# Design review of a minibinder against an Auraticoccus PE domain-containing protein

Target sequence: MTDPSNITVDPGAIRDFARFLDAQGRRLERIRARMSESERRRPDFGAHPSAAAAERQHARAVSSAVEASTRLAVRHEELVAGTEELAKQYADLSELNRAASDEITAVMEQGAERA

Starting binder sequence: MSEEEKEELEEIKEFPASFSEEHPLSKKGIFNPEILEIAEYIKDVGTGFLEFFISKIEKGPGSEKILRALKKLIEVLKDLQKEVEKEIEKEES

Computed backbone of the complex, before any changes:
Amino acid sequence: MTDPSNITVDPGAIRDFARFLDAQGRRLERIRARMSESERRRPDFGAHPSAAAAERQHARAVSSAVEASTRLAVRHEELVAGTEELAKQYADLSELNRAASDEITAVMEQGAERA
Amino acid sequence: MSEEEKEELEEIKEFPASFSEEHPLSKKGIFNPEILEIAEYIKDVGTGFLEFFISKIEKGPGSEKILRALKKLIEVLKDLQKEVEKEIEKEES
């Protein structure tokens, strides 16, 4: 079963989604840049003796969040690349099915002329 | 499409909606607003993935491969959301 008319998915739409993901990746990078800047900003916890411990705890929490966002960015890139590869696979398959359909049609027309 | 594939597509379509609902941390005074922006980024990616991509491929060949890739992205987003929640809760304690 390889009839192209049964395929409702346009490989171009898959590529458009990959471009959407790329734009969202740039958005993520801007957010991460601001998180890194926020990491360098130190909230004023005051002069109380426990303030230094609070500052260290805050810095560790922000740094952990920045590291987690880095892992998301890596996975985001993987999904962009995977989506682009799938778009290529669908484009190749669709072109093959169309070429085969044209060839079958030509053969049937040729046979009808001989009949 | 099999009944099993239809059920999986429905679960995937429902995930972005549940993911986009009011996040518990968005109701609090979050000290680092970039974490809220990450939550919105995740919501927008999930919504776009559903509307822009899934709705256009539900009847095409190779949909199981694409469904697995979609589930993988969703699981990554869920994991990141939970990690960010943990980091924020540490800050509040």

The site on the target, a PE domain-containing protein from Auraticoccus, was largely helical, with hydrophobic residues such as F17, L28, I31, L72, L79 and L86 lying alongside R27, R34 and R75. The 93-residue binder laid its helix 2 mainly along target residues V9 to M35, and its helix 3 along S64 to Y90.

All structures and all effects on binding described here were computed, not measured. Each variant was made from, and compared with, the best design up to that point, called the baseline.

## The middle of helices 2 and 3

Given D44E, predicted binding to the target dropped sharply. Binder D44, in helix 2, had formed a salt bridge with target R27, and the variant could not be placed reliably on the target. Glutamate keeps the charge but adds a methylene group, which suggests that the reach of the acid mattered here.

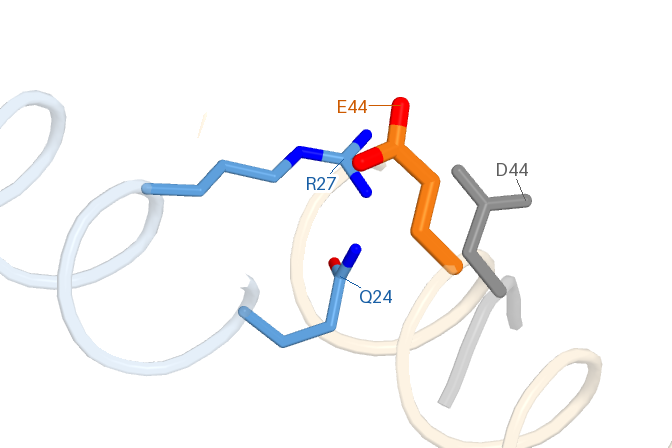
D44E overlaid on the baseline pose near target Q24 and R27, with the old side chain in gray, the new one in orange and target residues in blue. Throughout, dashed lines are the polar contacts of just the one model drawn; the description keeps to bonds found in a majority of the models.

When F49K was made, the binder was predicted to bind worse. Binder F49, further along helix 2, had rested against target F17, and no dependable model of the complex emerged with lysine. A flexible, charged side chain was probably a poor replacement for a ring facing another aromatic residue.

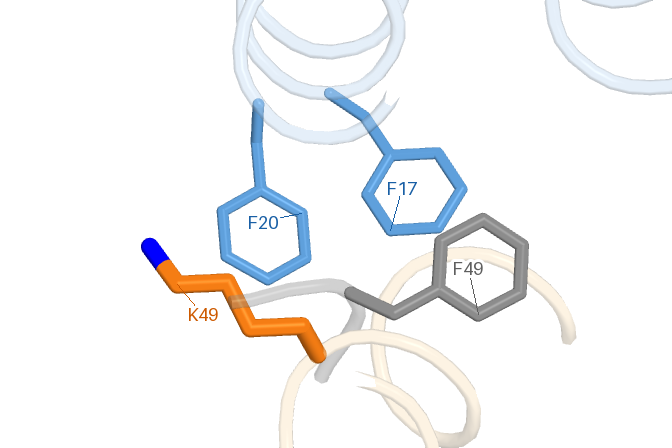
Binder substitution F49K beside target F17 and F20.

With L73A in place, modelled binding was weaker than for the baseline. The leucine in binder helix 3 had packed against target L79, whereas alanine only grazed target L72 and R75. Shortening the side chain likely left a hydrophobic space unfilled.

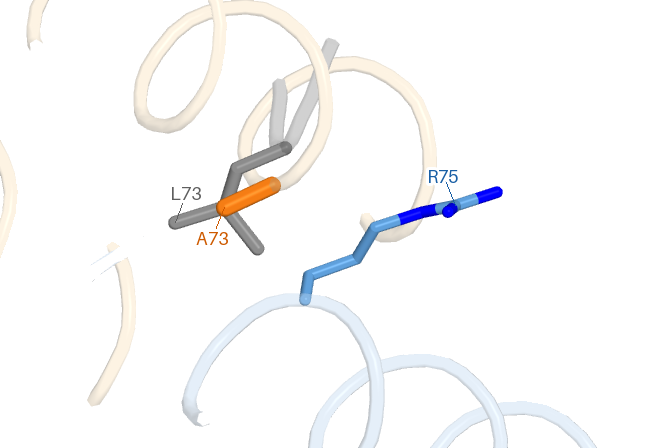
L73A near target R75, with the baseline binder overlaid on the new pose.

Together, I35L and D44R pushed predicted binding far downward. In helix 2, I35 had made only marginal contact with target M35, while D44 had paired with target R27. The variant had no trustworthy pose. Arginine at 44 would turn an attractive charge pair into a repulsive one, a plausible cause given the earlier sensitivity of this position, although I35L may have contributed.

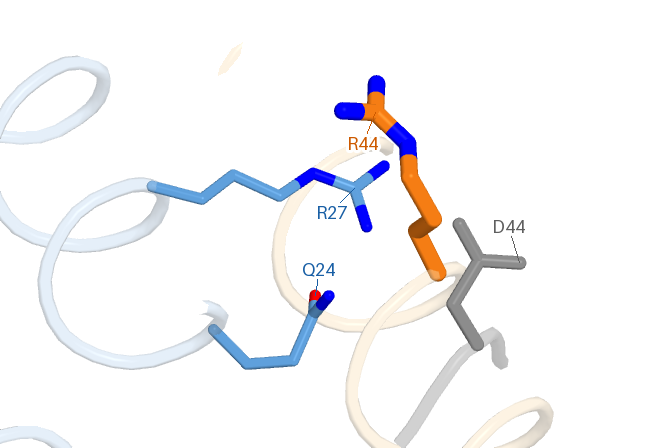
D44R near target Q24 and R27, with the variant overlaid on the baseline pose.

In the variant combining F49R and I66F, the computed association was weaker than in the baseline. Binder F49 had contacted target F17, and I66 in helix 3 had sat against target L86 and Y90; the new arrangement was uncertain. Arginine may have suited F17 as poorly as lysine did, or the larger ring at 66 may have crowded its neighbours.

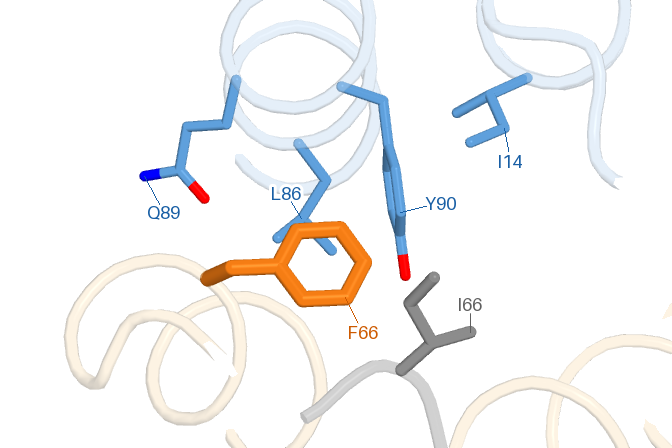
I66F overlaid on the baseline pose among target I14, L86, Q89 and Y90.

## The surface around target I31, M35 and A65

Given E87Y, predicted binding stayed about level. Binder E87, late in helix 3, had hydrogen-bonded to target S64, while tyrosine lay against target M35, A65 and A68. The new packing apparently made up for the lost polar contact and little more, so the baseline kept E87.

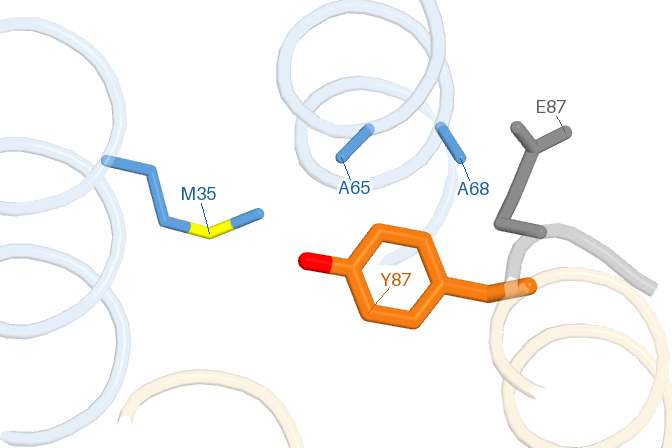
E87Y with target M35, A65 and A68, the baseline binder overlaid on the new pose.

When E37D and Y41M were made in helix 2, the binder was expected to bind better, and both were carried forward. D37 preserved the contact with target I31 and the salt bridge to R34. M41 still lay against target Q24, R27 and L28, but gave up the tyrosine's packing and hydrogen bond with H76.

Nearby, binder N32 gained contact with target A65, binder I35 with M35, and binder I38 exchanged target M35 for L28. A slimmer residue at 41 or a shorter acid at 37 may have let the helix settle more comfortably, but the gain belonged to the pair.

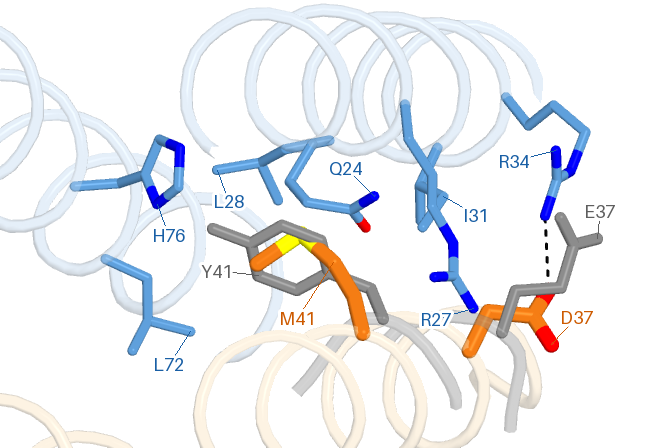
Y41M and E37D among target Q24, R27, L28, I31, R34, L72 and H76.

## The target's N-terminal region and the patch around L86

With L67V in place, computed binding was about the same as for the baseline. Valine in helix 3 packed against target I7, which leucine had only brushed. Binder D79 also gained a salt bridge to target R75, while binder I35 lost contact with target M35 and A65. These changes seemed to offset one another, and the substitution was not kept.

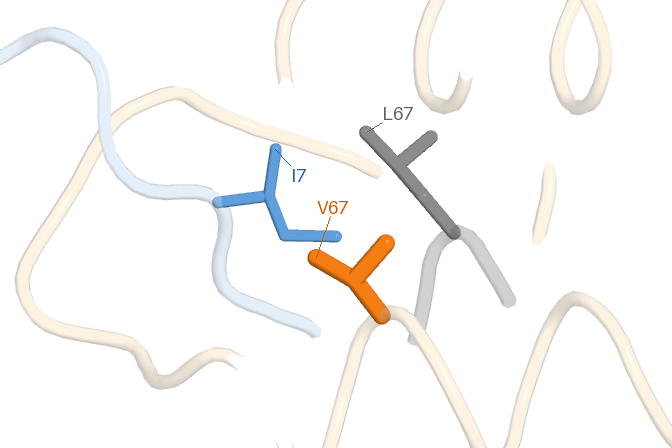
Binder substitution L67V next to target I7.

V45I with P61A sent predicted binding steeply downward. In helix 2, I45 retained the valine's contact with target Q24 and added L21. Binder loop residue 61 skimmed target I7 as proline, and I7 and T8 as alanine. Elsewhere, binder I38 regained target M35, and binder E87 formed a salt bridge with target R71. The contacts did not explain the loss; crowding at 45 or a loosened loop was possible.

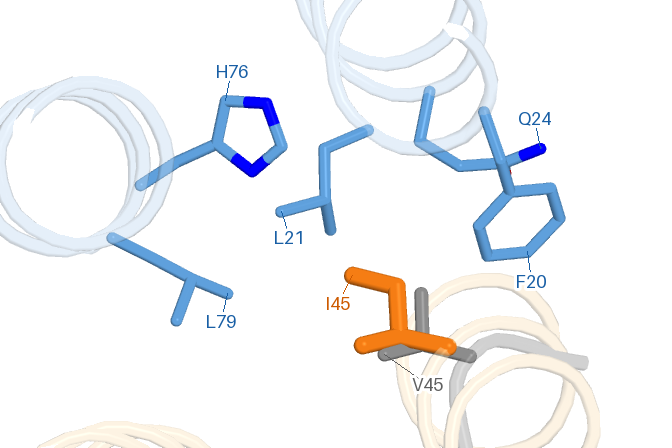
V45I surrounded by target F20, L21, Q24, H76 and L79.

In the A69I variant, the modelled hold on the target was stronger than in the baseline. Alanine at this helix 3 position had made no lasting contact, whereas isoleucine reached target E85 and L86. Binder P61 gained packing with target Y90 and L93, and binder D79 paired with target R75, although binder I35 lost target M35 and A65. The larger hydrophobic side chain probably filled unused space, and A69I joined the baseline.

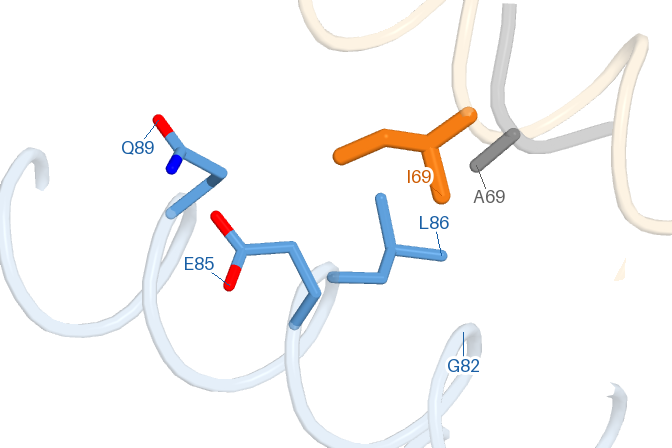
A69I near target G82, E85, L86 and Q89, with the previous binder overlaid on the new pose.

## Helix 3 along target R71 to G82

Given M41Q and V76Y, predicted binding fell heavily. Binder M41 had covered target Q24, R27 and L28, and binder V76 had fitted against target R75 and L79. No reliable pose was found for the variant. Glutamine may have been too polar beside L28, or tyrosine too bulky for the valine's space; the effects could not be separated.

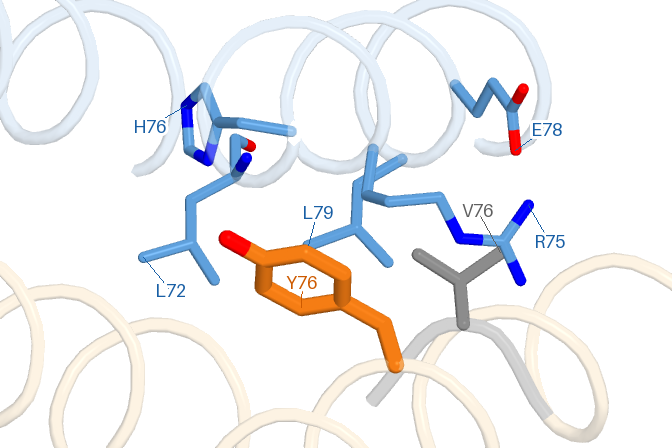
V76Y overlaid on the baseline pose among target L72, R75, H76, E78 and L79.

When L73I was made, the binder was predicted to bind less well. Leucine had touched target L79 and G82, but isoleucine kept only L79. Binder P61 lost target Y90 and L93, and binder K56 lost A13, despite new contacts from binder F52, F53 and I57. Since the side chains are the same size, the branch nearer the backbone probably fitted less well. Together with L73A, this pointed to a need for leucine's reach and shape.

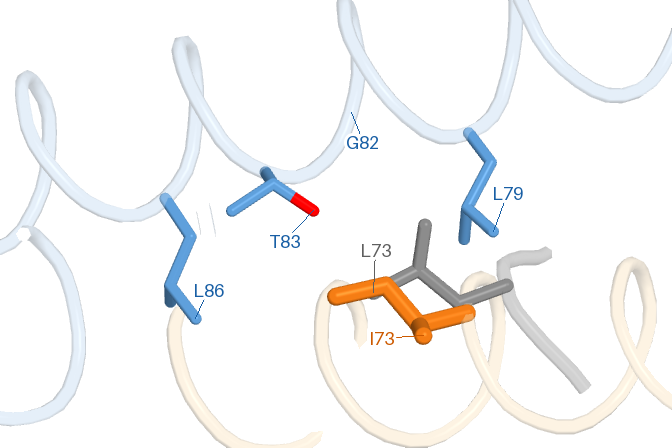
L73I beside target L79, G82, T83 and L86.

With E83N in place, computed affinity was lower than for the baseline. Binder E83 had formed a salt bridge with target R71 and leaned against L72, while asparagine made only glancing contact with target S64. The shorter, neutral side chain presumably lacked both the charge and the length for that role.

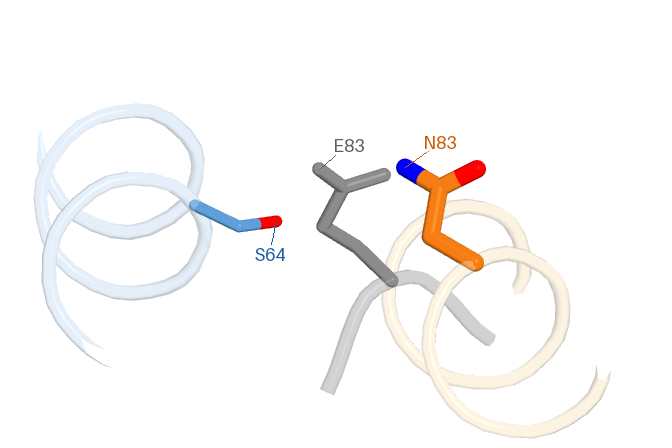
E83N near target S64, with the baseline binder overlaid on the new pose.

## The ends of helix 2 and their adjoining loops

The combination of D37E and I57K moved predicted binding downward. Restoring glutamate at binder position 37 preserved the contacts with target I31 and R34. Binder I57 had packed against target V9, whereas lysine merely grazed D10; binder P61 also lost target Y90, and binder L77 lost target L79. Lost hydrophobic packing at 57 was the more visible explanation, but neither substitution was tested alone.

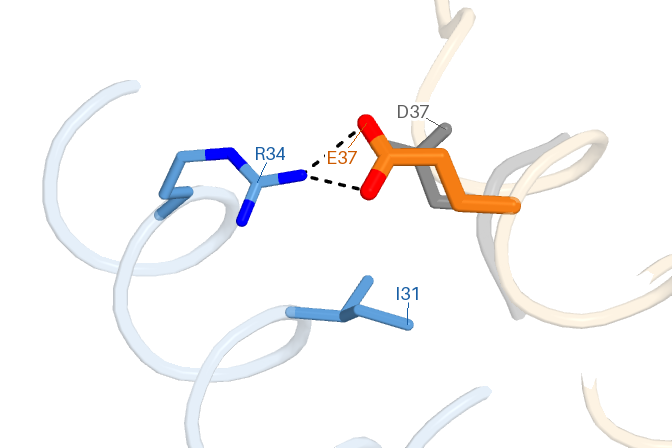
Binder substitution D37E facing target I31 and R34.

In the F31P variant, the modelled interaction was weaker than in the baseline. Binder F31, in the loop before helix 2, had spread across target Q57, H58 and A61, of which proline reached only A61. Contacts from binder K56 to target A13 and from binder P61 to target Y90 also disappeared. The ring's broad surface was probably useful, and proline may also have constrained the loop unfavorably.

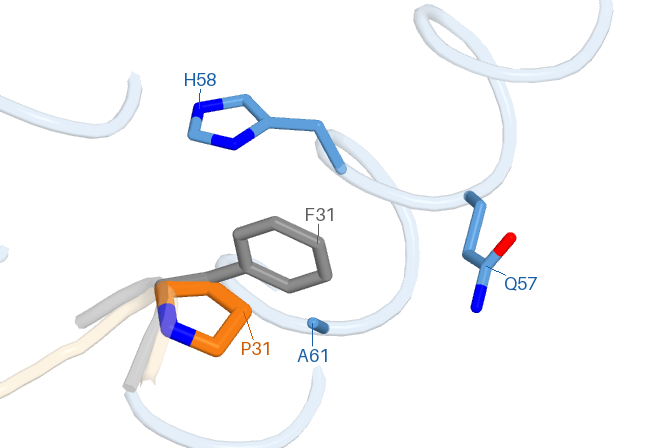
F31P alongside target Q57, H58 and A61.

Given F52L, predicted binding rose. Phenylalanine at this helix 2 position had contacted target F17, while leucine kept that contact and added A13 and I14. The smaller aliphatic side chain seemed to nest better against the target helix, even though binder I57 lost contact with target V9. F52L was carried forward.

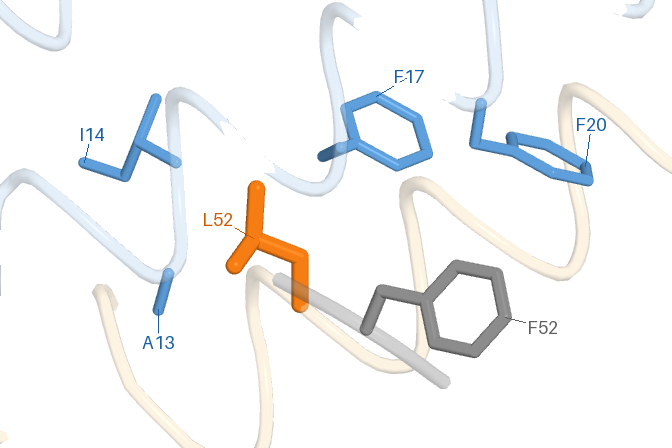
F52L with target A13, I14, F17 and F20.

When F49L and P61A were made, the binder was expected to bind far worse. Binder F49 had lain against target F17, and loop residue P61 against target T8 and L93; the variant's placement was too uncertain to assign contacts. Loss of the aromatic ring, the loop's rigidity or both could have been responsible. P61A had also accompanied an earlier large drop, but was never tested alone.

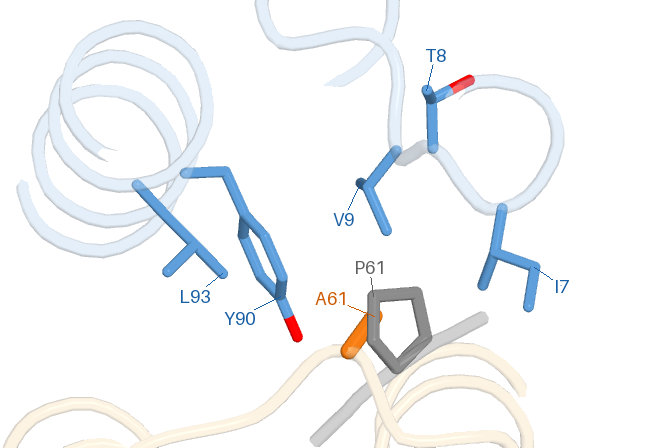
P61A among target I7, T8, V9, Y90 and L93.

## The interface as a whole

The best design carried E37D, Y41M, F52L and A69I. It had a confidently modelled interface and was predicted to bind far better than the starting binder.

Final binder sequence: MSEEEKEELEEIKEFPASFSEEHPLSKKGIFNPEILDIAEMIKDVGTGFLELFISKIEKGPGSEKILRILKKLIEVLKDLQKEVEKEIEKEES

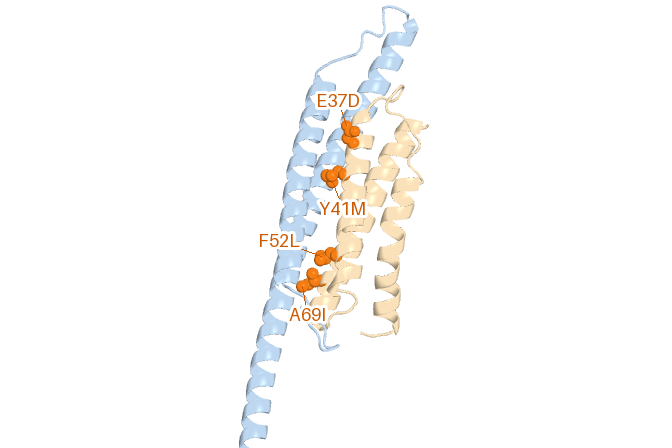
The final complex, with the target in pale blue, the binder in pale orange and side chains that differ from the start as orange spheres.

The predictions favored a closely fitted hydrophobic face across binder helices 2 and 3. This meant leucine at 52 against target A13, I14 and F17, isoleucine at 69 against target E85 and L86, and leucine at 73 against target L79 and G82. Binder M41 and D37 were favored as a pair. Aromatic preferences depended on position: leucine improved on phenylalanine at 52, yet every variant that replaced binder F31 or F49 fared worse.

Around that face, the predictions favored binder acids opposite target arginines, particularly aspartate at 44 for R27 and glutamate at 83 for R71, with D37 and D79 pairing with R34 and R75. Binder positions 67 and 87 tolerated the substitutions tried without gaining from them.

The changes to avoid in the binder, by prediction, were a longer acid at 44, lysine at 49, proline at 31, a small or beta-branched residue at 73 and a short neutral one at 83. Combined variants also argued, less directly, against positive charge at 44 or 57, glutamine at 41, extra bulk at 45, 66 or 76, and removal of the loop proline at 61.